Redesigning a minibinder against LYR motif-containing protein 2

The target was LYR motif-containing protein 2 from Neoptera: MSSKIPKNAMSLKQFMVHQEVLKLYRNFFRSLREVESPSDRQQLQKWVQADFRKYKHETDEVTIRNLIVNGERALKELRQSLALSRS

The starting design was a minibinder of 66 residues: PSRRAINMLRAGAVVMRFGAGFSPDEERVREMVEFARRHGLTDEEIEELIRRNASPEMLELYRRMQ

In silico complex, binder last:
């Protein structure tokens, strides 16, 4: 059974960028679940949610792509900081 | 402040820098200061955290909020 394609289908590039944003968001939240302090975890999660809401309003693909690159760097730094805080 | 507290605050600052909005945000600055004070940072340490991890506009806003 073939899927139905809408008339104004999202471009492959737009779809892939959206999937990368969702993946980035999930990875931030997965990393933050390792924070032991509930108040610290909730504060960091609040900040991540607010940041991704700003991404939702961004429509320029180049701008979004640059934010994804910066976000992957930020995720790496976040995981390093969390690993050090646990030691 | 402990090394753990500093690294947790760096985590918060990384998240703040990642945000798509680059305009000043008094609420975010206030939350960061409260977070940092809860973890035992002095005012000088808080200013340095903001300087390293936020825009110059947010640093000026922090200074005005003193």
């Amino acid at each position: 059974m073939s899927s139905k394609i809408p008339k104004n289908a999202m471009s492959l590039k737009q779809f892939m960028v959206h999937q990368e944003v969702l993946k980035l968001y999930r990875n931030f939240f997965r990393s933050l679940r390792e924070v032991e302090s509930p108040s610290d975890r909730q504060q960091l999660q609040k900040w991540v949610q607010a940041d991704f809401r700003k991404y939702k309003h961004e429509t320029d693909e180049v701008t979004i792509r640059n934010l994804i690159v910066n976000g992957e760097r930020a995720l790496k730094e976040l995981r390093q900081s969390l690993a050090l805080s646990r030691s | 402040p402990s090394r753990r507290a500093i690294n947790m605050l760096r985590a918060g600052a990384v998240v703040m820098r990642f945000g798509a909005g680059f305009s000043p945000d008094e609420e975010r600055v206030r939350e960061m200061v409260e977070f940092a004070r809860r973890h035992g940072l002095t005012d000088e340490e808080i200013e340095e955290l903001i300087r390293r991890n936020a825009s110059p506009e947010m640093l000026e806003l922090y200074r005005r909020m003193q």

Let's begin with the site, which was mostly helical. The binder's first helix lay along a largely hydrophobic surface that included target V35, V48 and A74 and reached S85. Its second helix covered target W47 and formed salt bridges with the surrounding D40, K46 and D51.

All structures and effects on binding here were computed, not measured. Each variant was made from the best design so far, which I'll call the reference, and compared with it.

The first variant combined R10A, M16N and R28I. Binder R10 had grazed target S81 and M16 had no steady partner, while R28 lay against target W47 and paired with D51. Computed binding went down sharply. A10 still grazed S81 and N16 stayed free, but I28 only brushed target K54. Losing both the packing and the salt bridge of R28 was the likeliest cost.

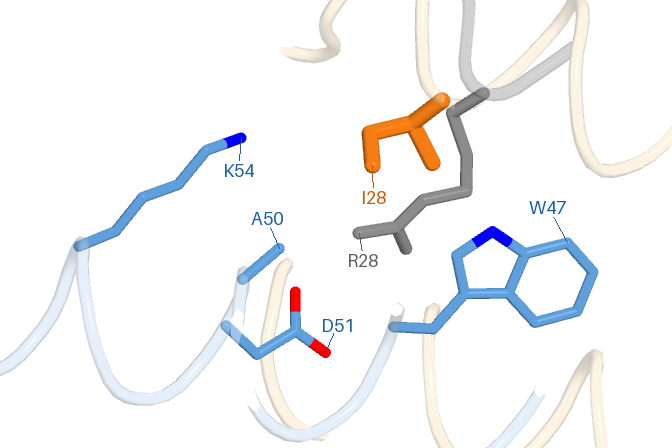
R28I is shown with the old side chain in gray, the new one in orange, and target W47, D51 and K54 in blue. Here and below, any dashes link polar atoms that lie close in one sampled model; a bond that most other predictions lack is treated as absent in the text.

Next came R3E, R10M and F35N. The two arginines had made little or no contact, whereas binder F35 rested on target D40, Q43 and W47. This variant scored far below the reference. It could not be placed reliably on the target, perhaps because a small amide could not cover W47 as the ring had.

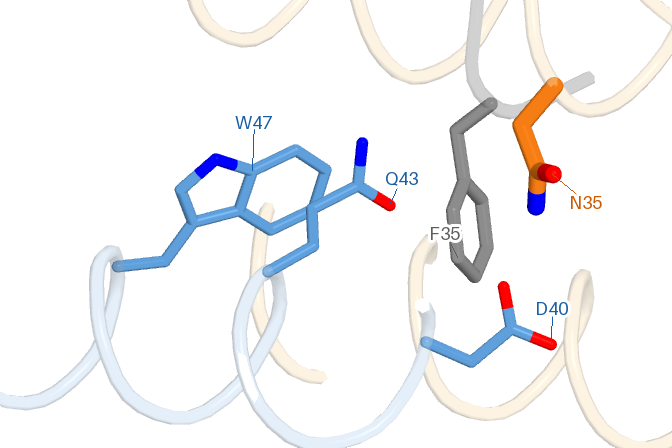
F35N is shown beside target D40, Q43 and W47.

Now take N7Q, V14A and H39N. Binder N7 had touched target L84 and S85, V14 sat against A74 and E77, and H39 hydrogen-bonded to D40. Computed binding went up greatly, and this became the reference. Q7 hydrogen-bonded to target S85 and the backbone of L82, A14 settled against E77 and L78, and N39 only skimmed D40. Glutamine's extra reach and alanine's smaller bulk may have improved the fit, though neither was tested alone.

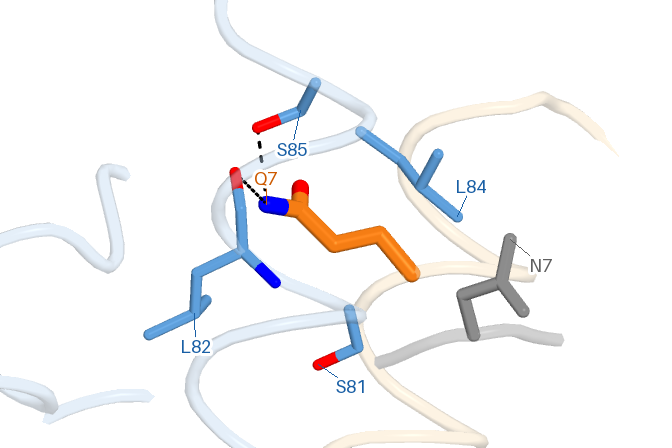
N7Q is shown with target S81, L82, L84 and S85.

On that new background, R28K, E31D and M32S changed three second-helix residues that had all leaned on target W47. R28 had also paired with target D51, and E31 with K46. The set was expected to hurt badly, and no dependable complex emerged. The charges were preserved, so side-chain length and shape probably mattered around W47.

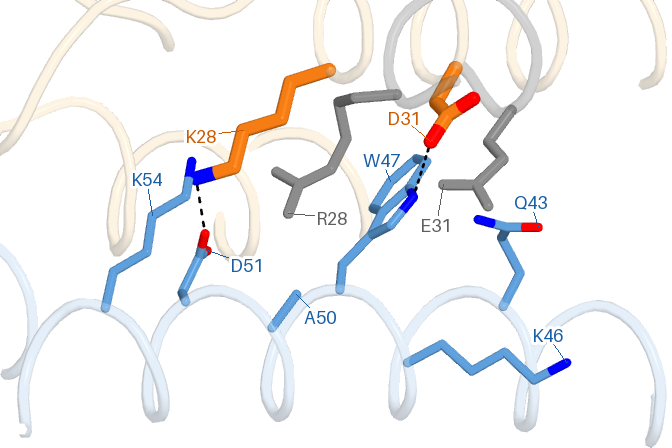
E31D and R28K appear with target K46, W47 and D51.

Another variant carried V15K, D25I and R28P. Binder V15 had nestled among target L44, W47 and V48, loop residue D25 brushed K54, and R28 held W47 and D51. It scored far below the reference, with its position on the target unresolved. Burying a charge and putting proline in a helix were both plausible penalties.

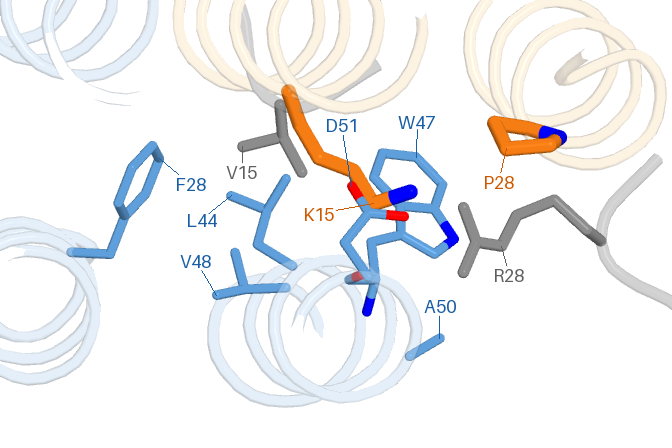
V15K and R28P are drawn with target L44, W47, V48 and D51.

In the first helix came Q7R, M8L and L9A. Binder Q7 had bonded to target L82 and S85, M8 touched V35 and D40, and L9 had no steady contact. Computed binding fell steeply. R7 kept a hydrogen bond to S85 but not to L82, and L8 packed only on V35. A salt bridge between binder E27 and target K46 also went, suggesting that the disturbance spread.

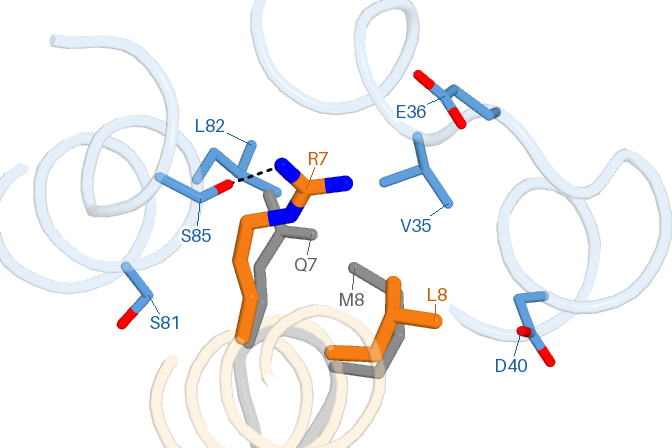
Q7R and M8L are shown near target V35, D40, L82 and S85.

Q7N, M8L and R17F altered those same contacts of Q7 and M8, along with an arginine that had paired with target E77. The result scored well below the reference. N7 touched target S81, L84 and S85 without hydrogen bonds, L8 hardly reached V35 and D40, and F17 found no steady partner. The lost polar interactions probably contributed.

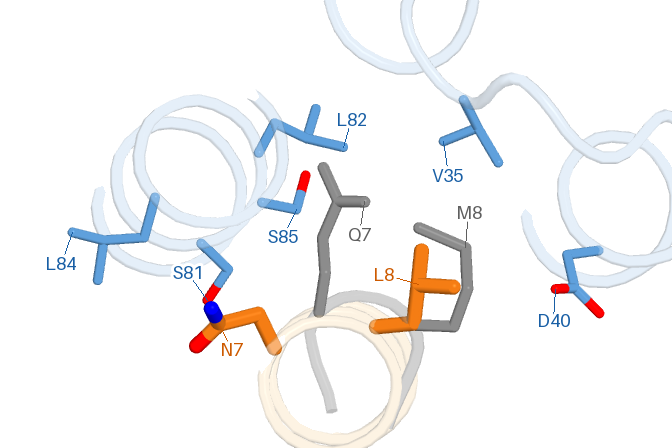
Q7N and M8L appear beside target V35, D40, L84 and S85.

What about R10I, R17F and M32A? Binder R10 had rested on target L84, R17 paired with E77, and M32 lay on W47. Computed binding went down a long way. The binder shifted, with F17 lodged among target F28, V48, D51, G71 and A74. A32 still touched W47, but I10 made only glancing contacts and binder Q7 lost its hydrogen bonds. The new packing apparently did not repay the move.

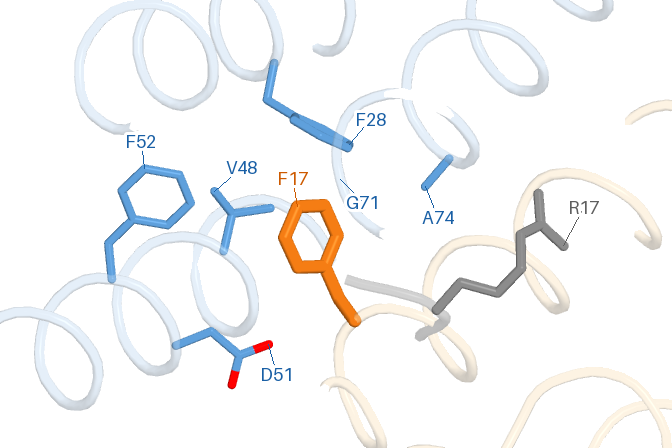
R17F is shown with target F28, V48, D51 and A74, with the old binder laid onto the new pose.

Then came M8V, A11L and F35N. Binder M8 had contacted target V35 and D40, A11 lightly met L44, L78 and S81, and F35 covered D40, L44 and W47. Together they were expected to hurt greatly, and the binder found no reliable placement. Leucine may have crowded the interface, and F35N had now appeared in two poor variants.

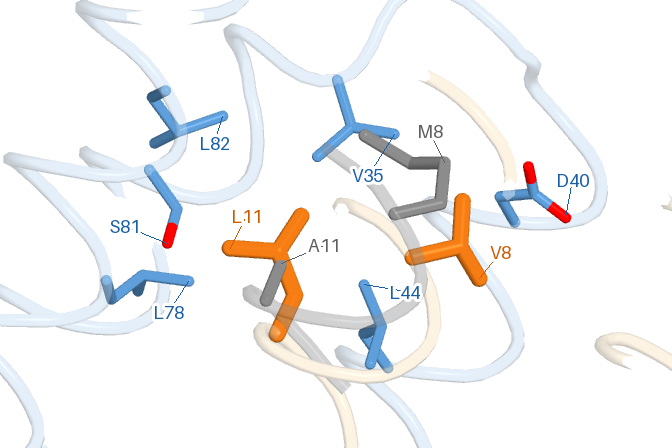
A11L and M8V are drawn with target V35, D40, L44 and L78.

With Q7D, M32K and N39H, the contacts in question were binder Q7's bonds to target L82 and S85, M32's packing on W47, and N39's faint touch on D40. Computed binding dropped heavily. D7 bonded to the backbone of target S85, H39 bonded to D40, and K32 stayed on W47, but binder R28 came off that ring. Perhaps the new bonds could not offset the losses at W47 and L82.

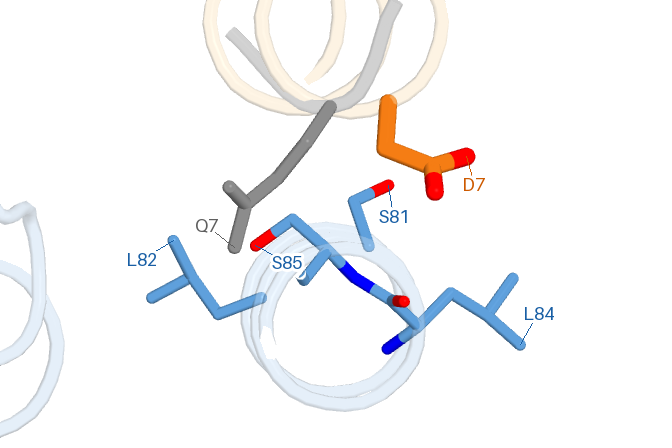
Q7D is shown beside target L82, L84 and S85.

Consider V15N, R28W and R38L. Binder V15 had occupied the patch of target L44, W47 and V48, while R28 and R38 paired with D51 and D40, respectively. This variant scored far below the reference and gave no trustworthy arrangement. A polar group in a greasy patch and the removal of two salt bridges were each possible causes.

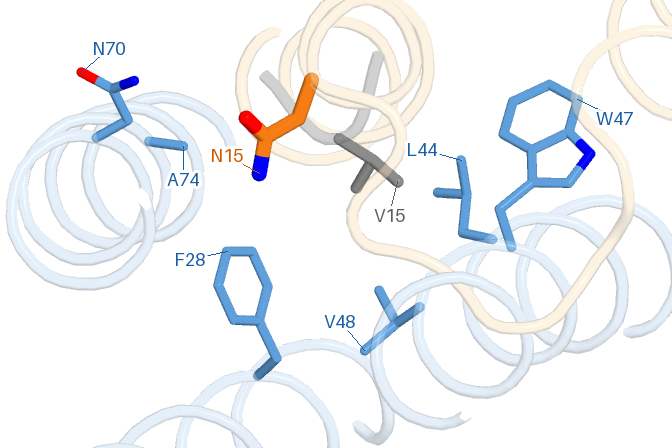
V15N appears with target F28, L44, W47 and V48, with the variant laid onto the earlier design's pose.

Q7F, R17F and N53Y introduced three aromatic rings. Binder Q7 had bonded to target L82 and S85, R17 paired with E77, and N53, in the third helix, made no lasting contact. Computed binding went down markedly. F7 lay against target V35, S81 and L82, F17 met N70, and Y53 stayed unengaged. Packing seemed a poor exchange for the polar bonds.

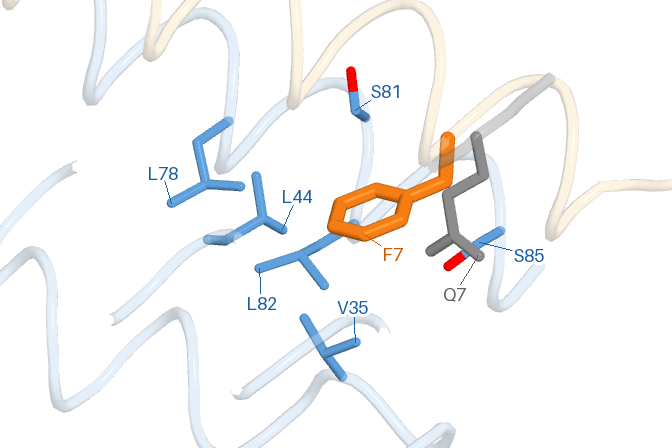
Q7F is drawn with target V35, S81, L82 and S85.

Next were Q7H, M16I and F35H. Binder Q7 had held target L82 and S85, while M16 and F35 both touched W47. The combination was expected to hurt severely. Its docking was too uncertain to read contacts from, though the smaller, more polar histidine may have covered W47 less well than phenylalanine.

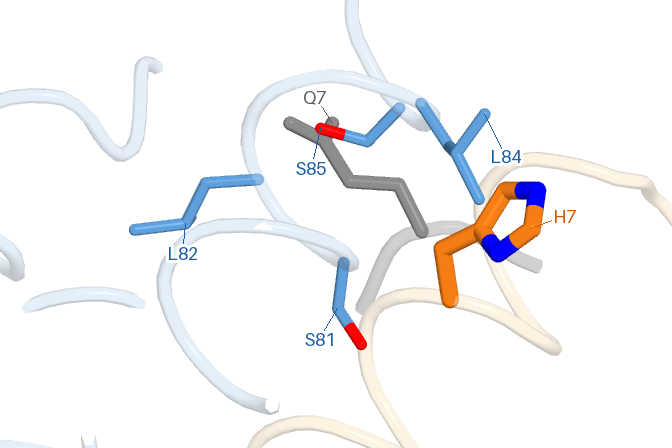
Q7H is shown near target S81, L82, L84 and S85.

Q7F and M8L were then joined with A14V. Binder Q7 had engaged target L82 and S85, M8 met V35 and D40, and A14 sat on E77 and L78. The variant landed far below the reference in computed binding. F7 touched target S81 and S85 without hydrogen bonds, L8 kept D40, and V14 met A74 and E77. Binder V15 lost target L44 and F18 lost F28, suggesting a less snugly seated helix.

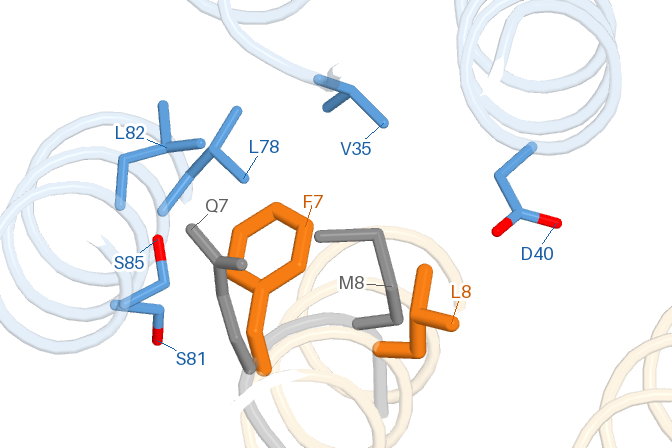
Q7F and M8L appear with target V35, D40, S81 and S85.

Now take M8A, M32Q and R37K. Binder M8 had lain against target V35 and D40, M32 against W47, and R37 had no steady partner. Computed binding went up, making this the new reference. A8 kept D40, Q32 kept W47, and K37 remained free. Binder Q7 traded its bond to target L82 for bonds to the backbone of E34 and E36, and binder R3 paired with E36. A smaller residue at position 8 may have let the helix approach that target loop, although no variant isolated it.

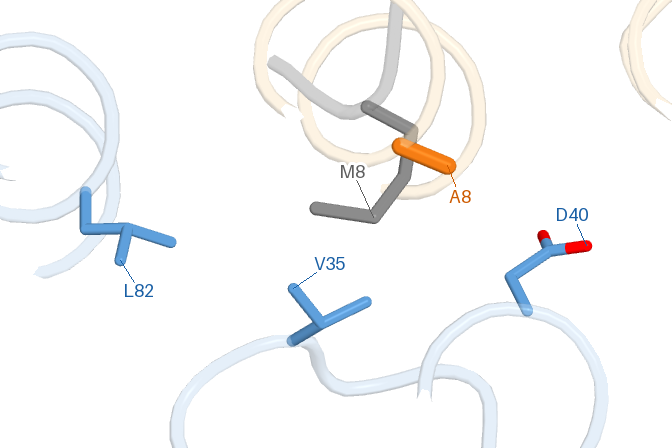
M8A is shown with target V35, D40 and L82.

From there came A14W, F18H and N39Y. Binder A14 had touched target L78, F18 rested on F28, D51 and G71, and N39 by now hydrogen-bonded to D40. This scored far below the reference. W14 reached target F28, L44, A74 and L78, H18 bonded to E77, and Y39 held D40. The binder shifted and Q7 lost its bonds to the target loop, possibly because tryptophan displaced the helix.

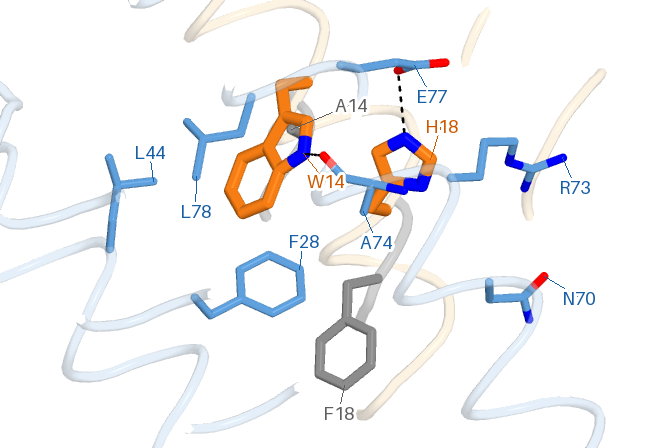
F18H and A14W are drawn with target F28, L44, A74, E77 and L78.

The best design therefore carried N7Q, M8A, V14A, M32Q, R37K and H39N. Its interface was confidently predicted, and it scored far above the start: PSRRAIQALRAGAAVMRFGAGFSPDEERVREQVEFAKRNGLTDEEIEELIRRNASPEMLELYRRMQ

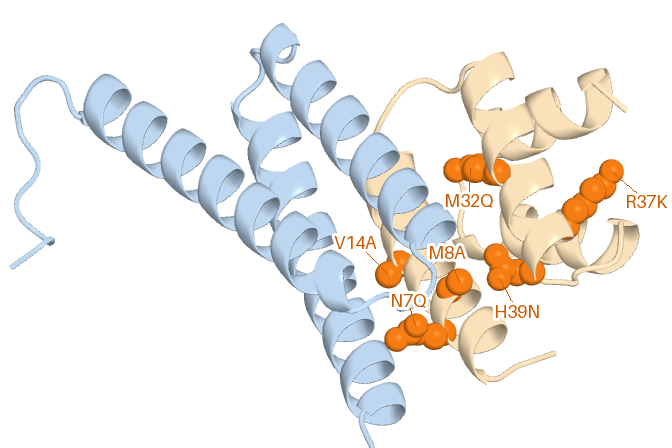
The whole final complex is shown with the target in pale blue, the binder in pale orange, and side chains that differ from the start as orange spheres.

So what did this target want? Substitutions always came in groups, so lessons about single positions remain inferences. On the binder's first helix, the predictions favored hydrophobic V15 against target L32, L44, W47 and V48, and aromatic F18 against F28 and G71. They also favored small residues at 8 and 14, a glutamine at 7 able to reach the target backbone, and arginines facing target E36 and E77.

On the second helix, they favored surrounding target W47 with aromatic F35 and long side chains at 28, 31 and 32, while binder R28, E31 and R38 answered the charges of target D51, K46 and D40. They disfavored polar residues at 15 or 35, shortened side chains around W47, and rings at 7, 14 or 17, even when those rings found new contacts.